The binder covered a largely helical surface of serine O-acetyltransferase from Pseudomonadota, where exposed hydrophobic side chains lay among lysines and arginines. The starting design was a 67-residue minibinder.

Target sequence: MRGIKKVVKFLLFPGFRVEIYIRLLCHNREKGNMRAASFFSQRLRLYGLHISPKAKISKSVKFRHPTALVIGEGVVIEDDVIVYQSVTLGGANIGDGKKGRYPVVGSGTVIFSGVAIIGDVKIGRNCVIGANSVVKSDVPDSSVAVGSPARVVKRLK

Starting binder: DEEYKFPEELSEKQKKYYKKNPGAYLKFIIKELKKEGFSKEQIKEAEFLFKEAMSMPGSEEAFELLN

The predicted pose of the binder on its target:
């Protein structure tokens, strides 16, 4: 969809508007325009989305029912990841984002609602993180992890 | 939503003109909204958000993304 139809959706449909703001946040971070990135980060807070302008989120990431999200400084979300509502991705301690201690989510992974991924944690590619899980340890590629604390309960394939 | 018959993509000439003349673009959008039967309240909301968007950093990039 392009042109006036897309402009009308932006103006009158908040869900679409949020998608555009997230894309603008990521675009401006990539360009190094951190003032604009910060503006969109702050605008998204009005919609219950707390996404740091210093997070590295691939443009192919899909957000399902985005509300109550926290995505901290330095967090990396790779291609084709799907993130549901009420997800928290962030460092374990104050200042950890600046110290390089933040989650990295591998491509194709699905993070279901209510998941918290906390600290210097690498989530592999093509994983499924079950709803309401608390992930404090690495998850290998192609794994299903569930629980609080999360454990790998299945390998996919 | 899929029932609305908005014009197709803007031509490159139209994009250039509306980029320099956002007031004219807003009038065009309002005309199309009225044509499609949007309420006065919806049109007022669209007008407000359009003006807010023109004042934001990266408004030029938003224009390109949407058009």
């Amino acid at each position: 969809m392009r042109g006036i139809k897309k402009v009308v959706k932006f103006l009158l449909f908040p869900g679409f508007r949020v998608e555009i703001y997230i894309r603008l946040l990521c675009h401006n971070r990539e360009k190094g325009n951190m003032r604009a990135a910060s503006f969109f980060s702050q605008r998204l807070r009005l919609y219950g989305l707390h996404i740091s302008p210093k997070a590295k989120i691939s443009k192919s990431v899909k957000f399902r029912h985005p509300t109550a999200l926290v995505i901290g400084e330095g967090v990396v979300i790779e291609d084709d990841v799907i993130v549901y509502q009420s997800v928290t991705l962030g460092g374990a301690n104050i200042g950890d984002g600046k110290k390089g201690r933040y989650p990295v989510v591998g491509s194709g992974t699905v993070i279901f609602s209510g998941v918290a991924i906390i600290g210097d944690v690498k989530i592999g590619r093509n994983c499924v993180i079950g709803a309401n899980s608390v992930v404090k340890s690495d998850v290998p590629d192609s794994s299903v992890a569930v629980g609080s604390p999360a454990r790998v309960v299945k390998r996919l394939k | 939503d899929e029932e609305y018959k908005f014009p197709e993509e803007l031509s490159e000439k139209q994009k250039k003109y509306y980029k320099k003349n956002p007031g004219a673009y807003l009038k065009f959008i309002i005309k199309e909204l009225k044509k499609e039967g949007f309420s006065k309240e919806q049109i007022k909301e669209a007008e407000f958000l359009f003006k807010e968007a023109m004042s934001m950093p990266g408004s030029e990039e938003a224009f390109e993304l949407l058009n």

One part of this surface was the target's N-terminal helix, bearing Ile4, Val7, Val8, Phe10, Leu11 and Leu12. The binder met it with its opening loop and helices 2 to 4. Farther along, binder Met56 and Pro57 rested around target Phe39, and Leu65 lay against target Ile20, Arg23 and Leu24. Binder Glu52 and Glu61 formed salt bridges with target Arg43 and Lys31, respectively.

However plausible they look, all the structures and binding effects here were computed, and none was measured. Each round mutated the running best and was judged against it.

## Round 1: L33M + M56F

The predicted binding outlook for L33M + M56F was positive, and the pair became the running best. In binder helix 2, Met33 touched target Val8 as leucine had. At loop position 56, phenylalanine kept methionine's contacts with target Tyr21, Phe39 and Phe40 and added Arg43. A flat ring plausibly suited these aromatic neighbors, though this round could not divide the credit between the mutations.

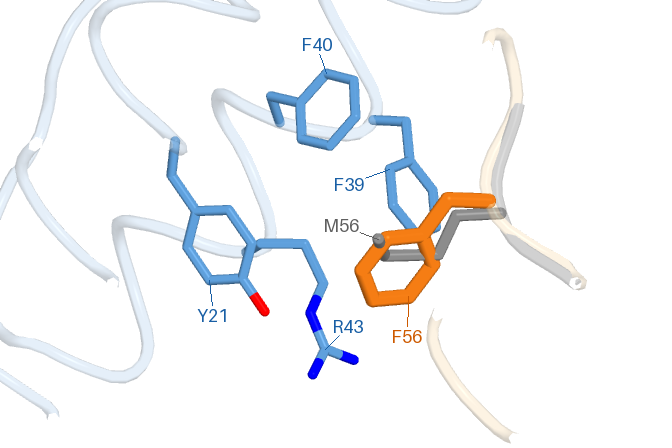
M56F beside target Tyr21, Phe39, Phe40 and Arg43, with the old side chain gray, the new one orange and target residues blue. These views use one predicted model apiece and draw its polar contacts as dashes; the discussion ignores those that don't recur across predictions.

## Round 2: A46L

In terms of predicted binding, A46L was a long step backward from the running best. Ala46, in binder helix 3, had sat against target Leu11, and the leucine variant could not be placed reliably on the target. Alanine suggests a close approach between the helices, probably too close to admit a larger side chain.

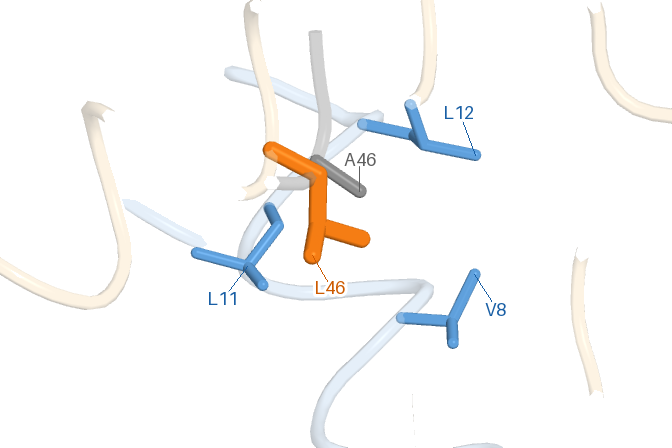
A46L with target Val8, Leu11 and Leu12.

## Round 3: E2A

Modelled engagement of the target by the E2A variant was essentially unchanged, and the running best stood. Glu2, in the binder's opening loop, had only grazed target Lys5, and alanine made no lasting contact. Opposite charges at an exposed edge often contribute little, because water competes for both.

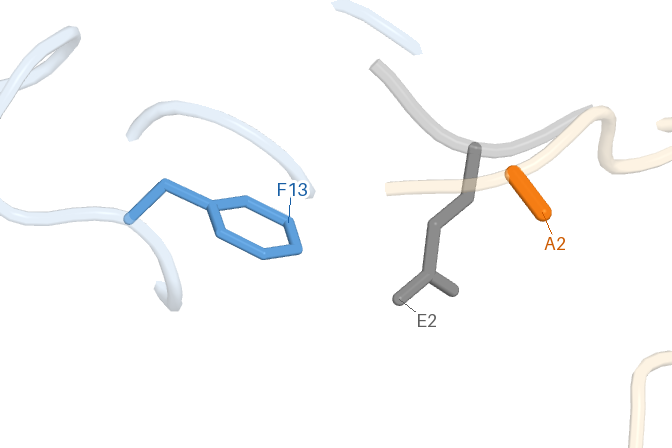
E2A with target Phe13.

## Round 4: P7A + F50V

With P7A + F50V present, the binder's hold was predicted to loosen sharply. Loop residue Pro7 had brushed target Ile4, a contact alanine lacked. In binder helix 3, Phe50 had packed against target Leu11, whereas valine met Val7 in a shifted pose. New contacts formed, but binder Tyr25, Ile29 and Met33 lost their hold on target Val7, Ile4 and Val8. Removing the large ring may have let the helices slip, although the proline's loss could also have contributed.

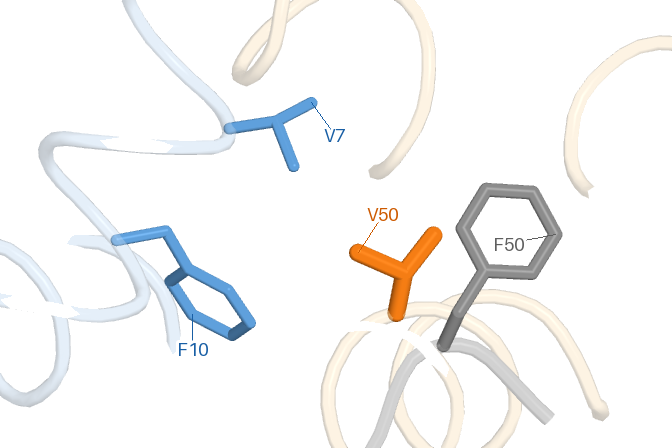
F50V with target Val7 and Phe10, the old binder laid onto the new pose.

## Round 5: L65I

L65I left predicted affinity about where it was and was not kept. Leu65, in binder helix 4, had touched target Ile20, Arg23 and Leu24. Isoleucine retained only Leu24 of these, but showed a backbone hydrogen bond to target Lys6. The site seemed to tolerate a differently branched hydrophobic residue.

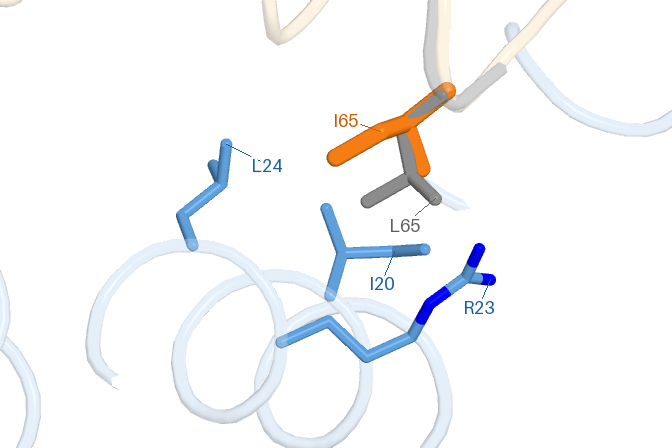
L65I with target Ile20, Arg23 and Leu24.

## Round 6: P57A

The computed binding outlook for P57A was strongly negative. Binder Pro57 had nestled against target Ala36 and Phe39, and with alanine no convincing complex emerged. Proline offers a nonpolar ring and restricts the backbone, so it may have both covered this patch and shaped the loop carrying Phe56.

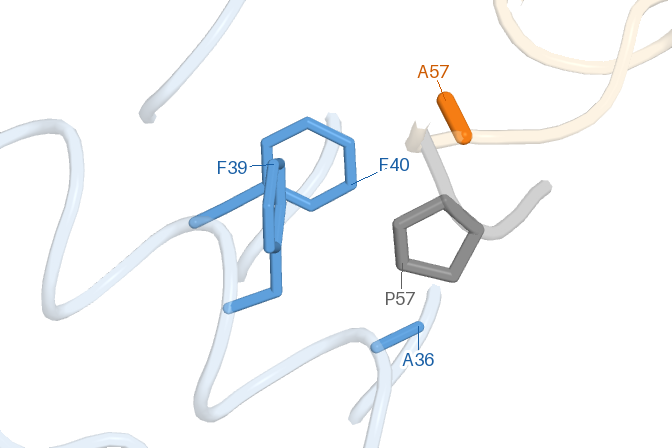
P57A with target Ala36, Phe39 and Phe40, the variant laid onto the earlier design's pose.

## Round 7: Y4W

For predicted binding, Y4W was an improvement, and it joined the running best. Tyr4, in the binder's opening loop, had made no persistent contact. Tryptophan reached target Lys5, Val8, Lys9 and Phe13. Its broad indole ring can cover both hydrophobic residues and the carbon stems of lysines, which apparently outweighed binder Ile29 and Glu32 losing touch with target Ile4.

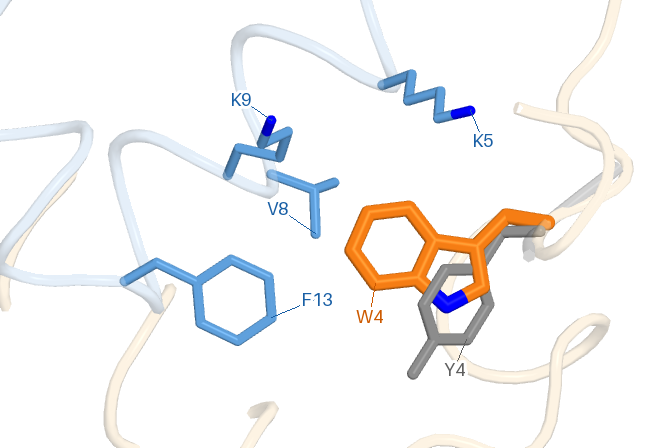
Y4W with target Lys5, Val8, Lys9 and Phe13.

## Round 8: E2L + L65K

Predicted engagement by the E2L + L65K variant waned severely, and no dependable pose was found. Binder Glu2 had been marginal, while Leu65 had packed against target Ile20, Arg23 and Leu24 and hydrogen-bonded to Lys6 through the backbone. Lysine was the likelier culprit, since it would bring positive charge to a greasy site flanked by basic residues, but neither mutation was tested alone.

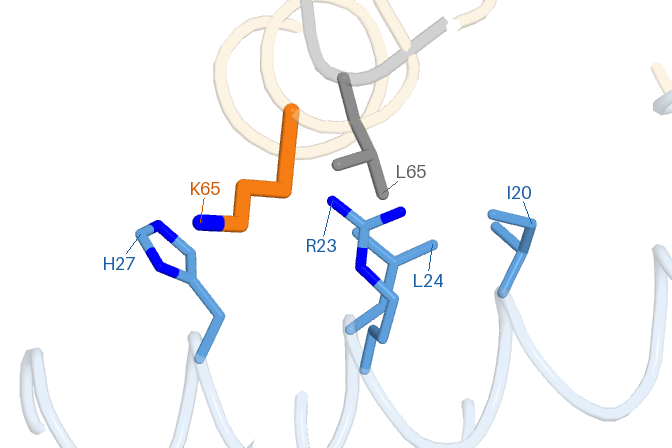
L65K with target Ile20, Arg23, Leu24 and His27.

## Round 9: Y25I

Given Y25I, the binder's grip was expected to weaken greatly. Tyr25, in binder helix 2, had rested on target Val7, and the isoleucine variant had no trustworthy placement. A shorter, branched side chain may have failed to fill the ring's space, though that contact alone hardly explained so large a loss.

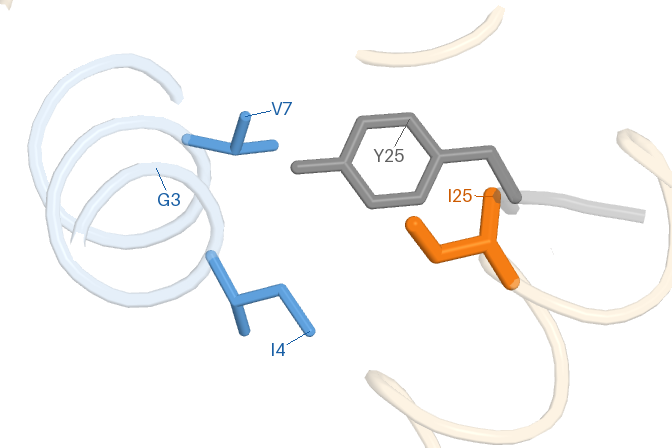
Y25I with target Gly3, Ile4 and Val7.

## Round 10: E9A + A62L

E9A + A62L improved predicted affinity, and both mutations were carried forward. Loop residue Glu9 had lain against target Arg2, whereas alanine just skimmed Gly3. In binder helix 4, Ala62 had touched target Leu24, and leucine extended to Phe10 as well. Filling that hydrophobic space was a plausible source of the gain, but its effect was not separated from that of E9A.

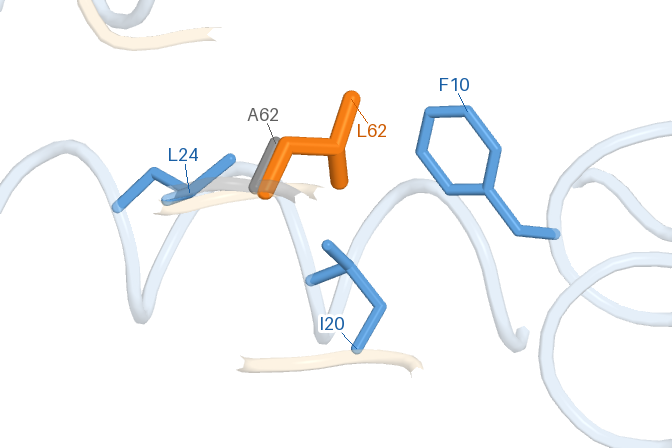
A62L with target Phe10, Ile20 and Leu24.

## Round 11: Y25W + F56Q

The modelled binding outlook for Y25W + F56Q was markedly unfavorable. Binder Trp25 still touched target Val7, as tyrosine had. Gln56, however, kept only target Phe39, giving up Tyr21, Phe40 and Arg43, and binder Leu49 parted from target Phe10. A polar amide was probably poor cover for the aromatic patch, although the bulkier Trp25 may have shared the blame.

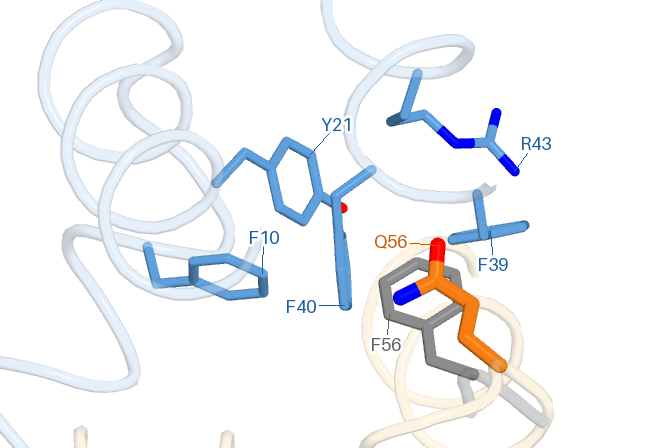
F56Q with target Phe10, Tyr21, Phe39, Phe40 and Arg43.

## Round 12: F56M

In computed binding, F56M was a step backward from the running best. Restoring the binder's original methionine preserved contact with target Tyr21, Phe39 and Phe40 but not Arg43, and binder Leu49 lost target Phe10 and Arg17. This reversal isolated half of round 1 and showed that phenylalanine itself was preferred, perhaps because a rigid ring filled the site more completely.

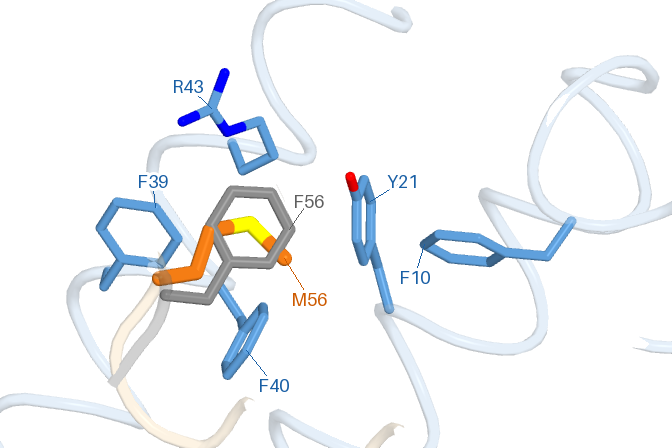
F56M with target Phe10, Tyr21, Phe39, Phe40 and Arg43.

## Round 13: F38W + F56Y

Engagement by the F38W + F56Y variant fell steeply in the prediction. At binder loop position 38, tryptophan kept target Val8 and Leu12 and added Phe13. Tyr56 retained the aromatic contacts and hydrogen-bonded to target Tyr21, but lost Arg43. Elsewhere, binder Gln42 left target Leu12, Leu49 left Phe10 and Arg17, and binder Lys15 approached the like-charged target Arg2. Either enlarged side chain could have disturbed the fit, so new local contacts were no guarantee of a gain.

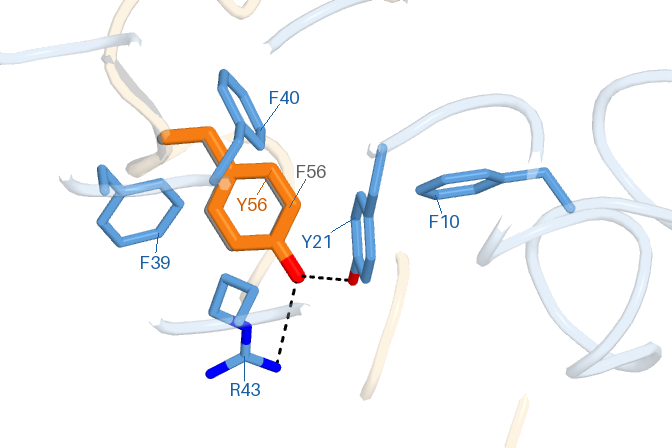
F56Y with target Phe10, Tyr21, Phe39, Phe40 and Arg43.

## Round 14: K5D

With K5D in place, the binder's hold was predicted to stay much the same, and the mutation was dropped. The binder's loop residue Lys5 had only brushed target Arg2. Aspartate might have attracted that arginine, but it formed no stable contact, which probably explained why reversing the charge mattered so little.

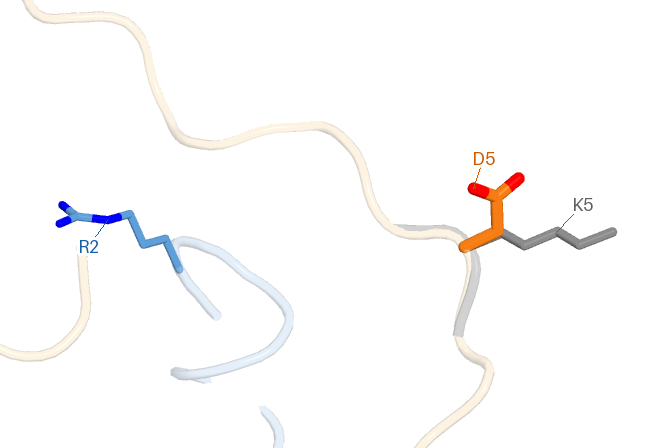
K5D with target Arg2.

## Round 15: N67M

N67M raised predicted affinity and entered the running best. The binder's C-terminal Asn67 had lightly touched target Gly3 and Val7. Methionine merely grazed Gly3, and binder Leu66 lost its contact with target Val7. These contacts did not account for the improvement.

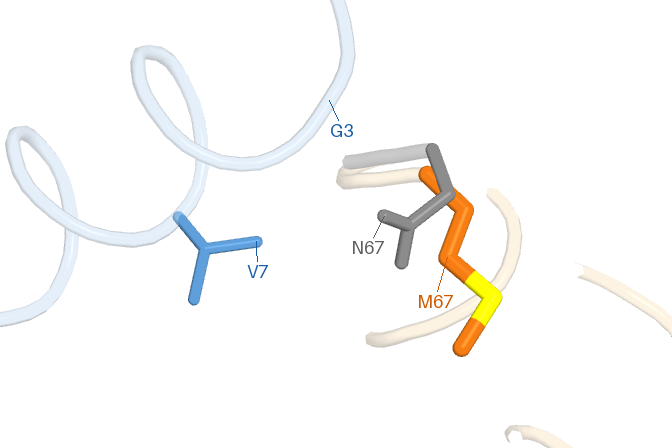
N67M with target Gly3 and Val7.

## Round 16: A46K + L65I

The predicted binding outlook for A46K + L65I was very poor, with no credible pose. Binder Ala46 had faced target Leu11, and Leu65 had covered target Ile20, Arg23 and Leu24. Because L65I alone was tolerated in an earlier background, suspicion fell on Lys46. Like leucine in round 2, it would crowd a tight junction, and it would also bring a charge there.

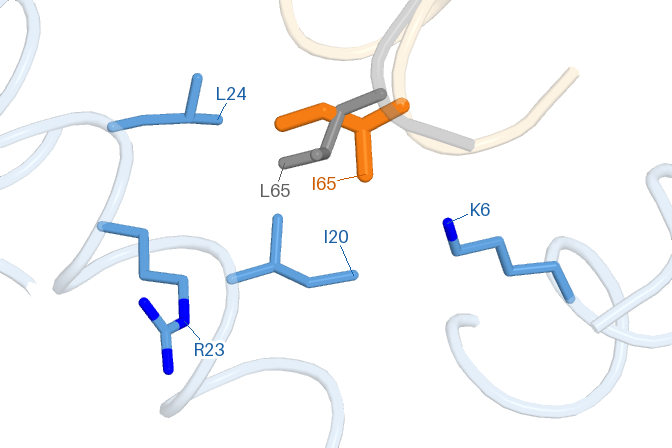
L65I with target Lys6, Ile20, Arg23 and Leu24.

## Round 17: E2D + G58A

For modelled binding, E2D + G58A was neither a gain nor a loss, so the running best remained. Binder Glu2 had by now acquired a backbone hydrogen bond to target Lys5, which aspartate reduced to a glancing contact. Gly58 had skimmed target Ala36, and alanine also brushed Asn28 and Phe40. Binder Glu61 traded packing on target His27 for a hydrogen bond to Asn28, while Leu65 lost target Leu24. These small changes may have offset one another.

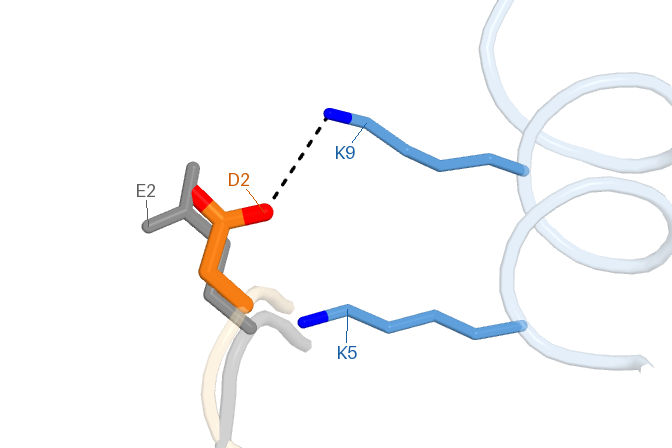
E2D with target Lys5 and Lys9.

## Round 18: F28M + F56L

Computed engagement by the F28M + F56L variant declined sharply. In binder helix 2, Met28 stayed on target Ile4, as phenylalanine had. Leu56 held only target Phe39, and binder Leu49 again lost target Phe10 and Arg17. Leucine seemed too short to span the aromatic patch despite being hydrophobic, although a cost from F28M could not be excluded.

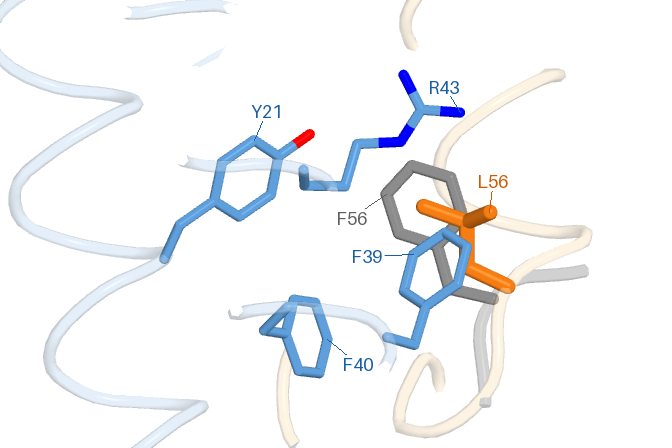
F56L with target Tyr21, Phe39, Phe40 and Arg43.

## Round 19: L49N

With L49N present, the binder's hold was expected to loosen, and the mutation was not kept. Leu49, in binder helix 3, had packed against target Phe10, Leu11 and Arg17. Asparagine kept Leu11 and hydrogen-bonded to its backbone but lost the others, while binder Glu61 and Leu65 left target His27 and Leu24. The new polar bond apparently did not repay the lost packing.

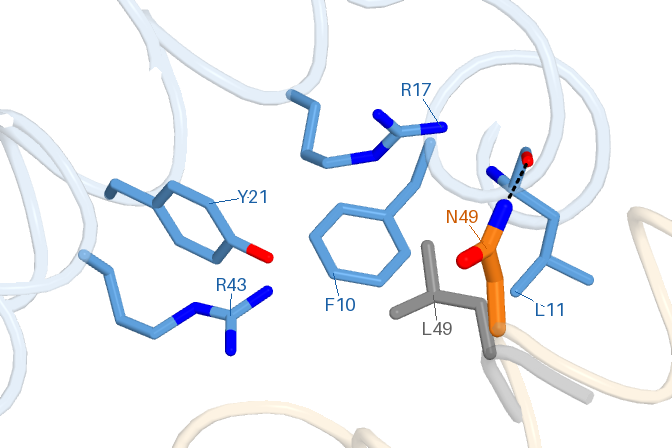
L49N with target Phe10, Leu11, Arg17, Tyr21 and Arg43.

## What this target wanted from a binder

The overall best design came from round 15 and carried Y4W + E9A + L33M + M56F + A62L + N67M. Its predicted binding was far better than that of the starting design, and its interface was modelled with confidence.

Final binder: DEEWKFPEALSEKQKKYYKKNPGAYLKFIIKEMKKEGFSKEQIKEAEFLFKEAMSFPGSEELFELLM

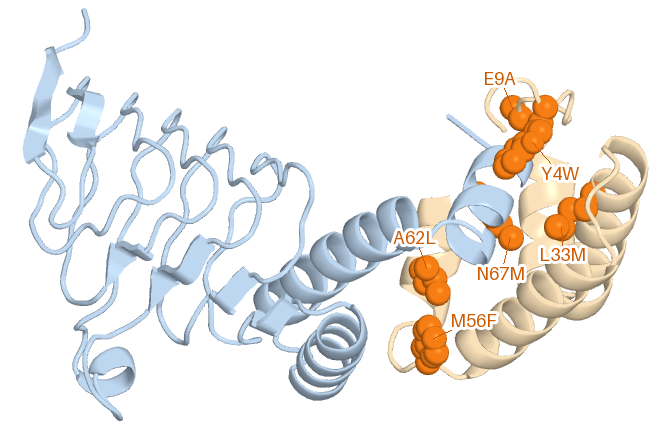
The whole final complex, with the target pale blue, the binder pale orange and side chains that differ from the start as orange spheres.

The predictions favored closely fitted hydrophobic cover. Along the target's N-terminal helix, that meant tryptophan at binder position 4, tyrosine at 25, a small alanine at 46 and leucine at 49, probably supported by Phe50. Against the target's Tyr21, Phe39 and Phe40, they favored phenylalanine at binder position 56, followed by proline. Near target Ile20 and Leu24, leucine or isoleucine served at binder position 65, and leucine at 62 was part of a successful pair. The salt bridges from binder Glu52 and Glu61 persisted but were never tested, and methionine at 67 helped for unclear reasons.

The predictions argued against enlarging binder Ala46, giving up the rings at 25, 56 and 57, or making 49 polar, and more tentatively against a positive charge at 65. Altering charge at peripheral positions 2 and 5 did little on its own, and new hydrogen bonds did not rescue variants that lost hydrophobic packing.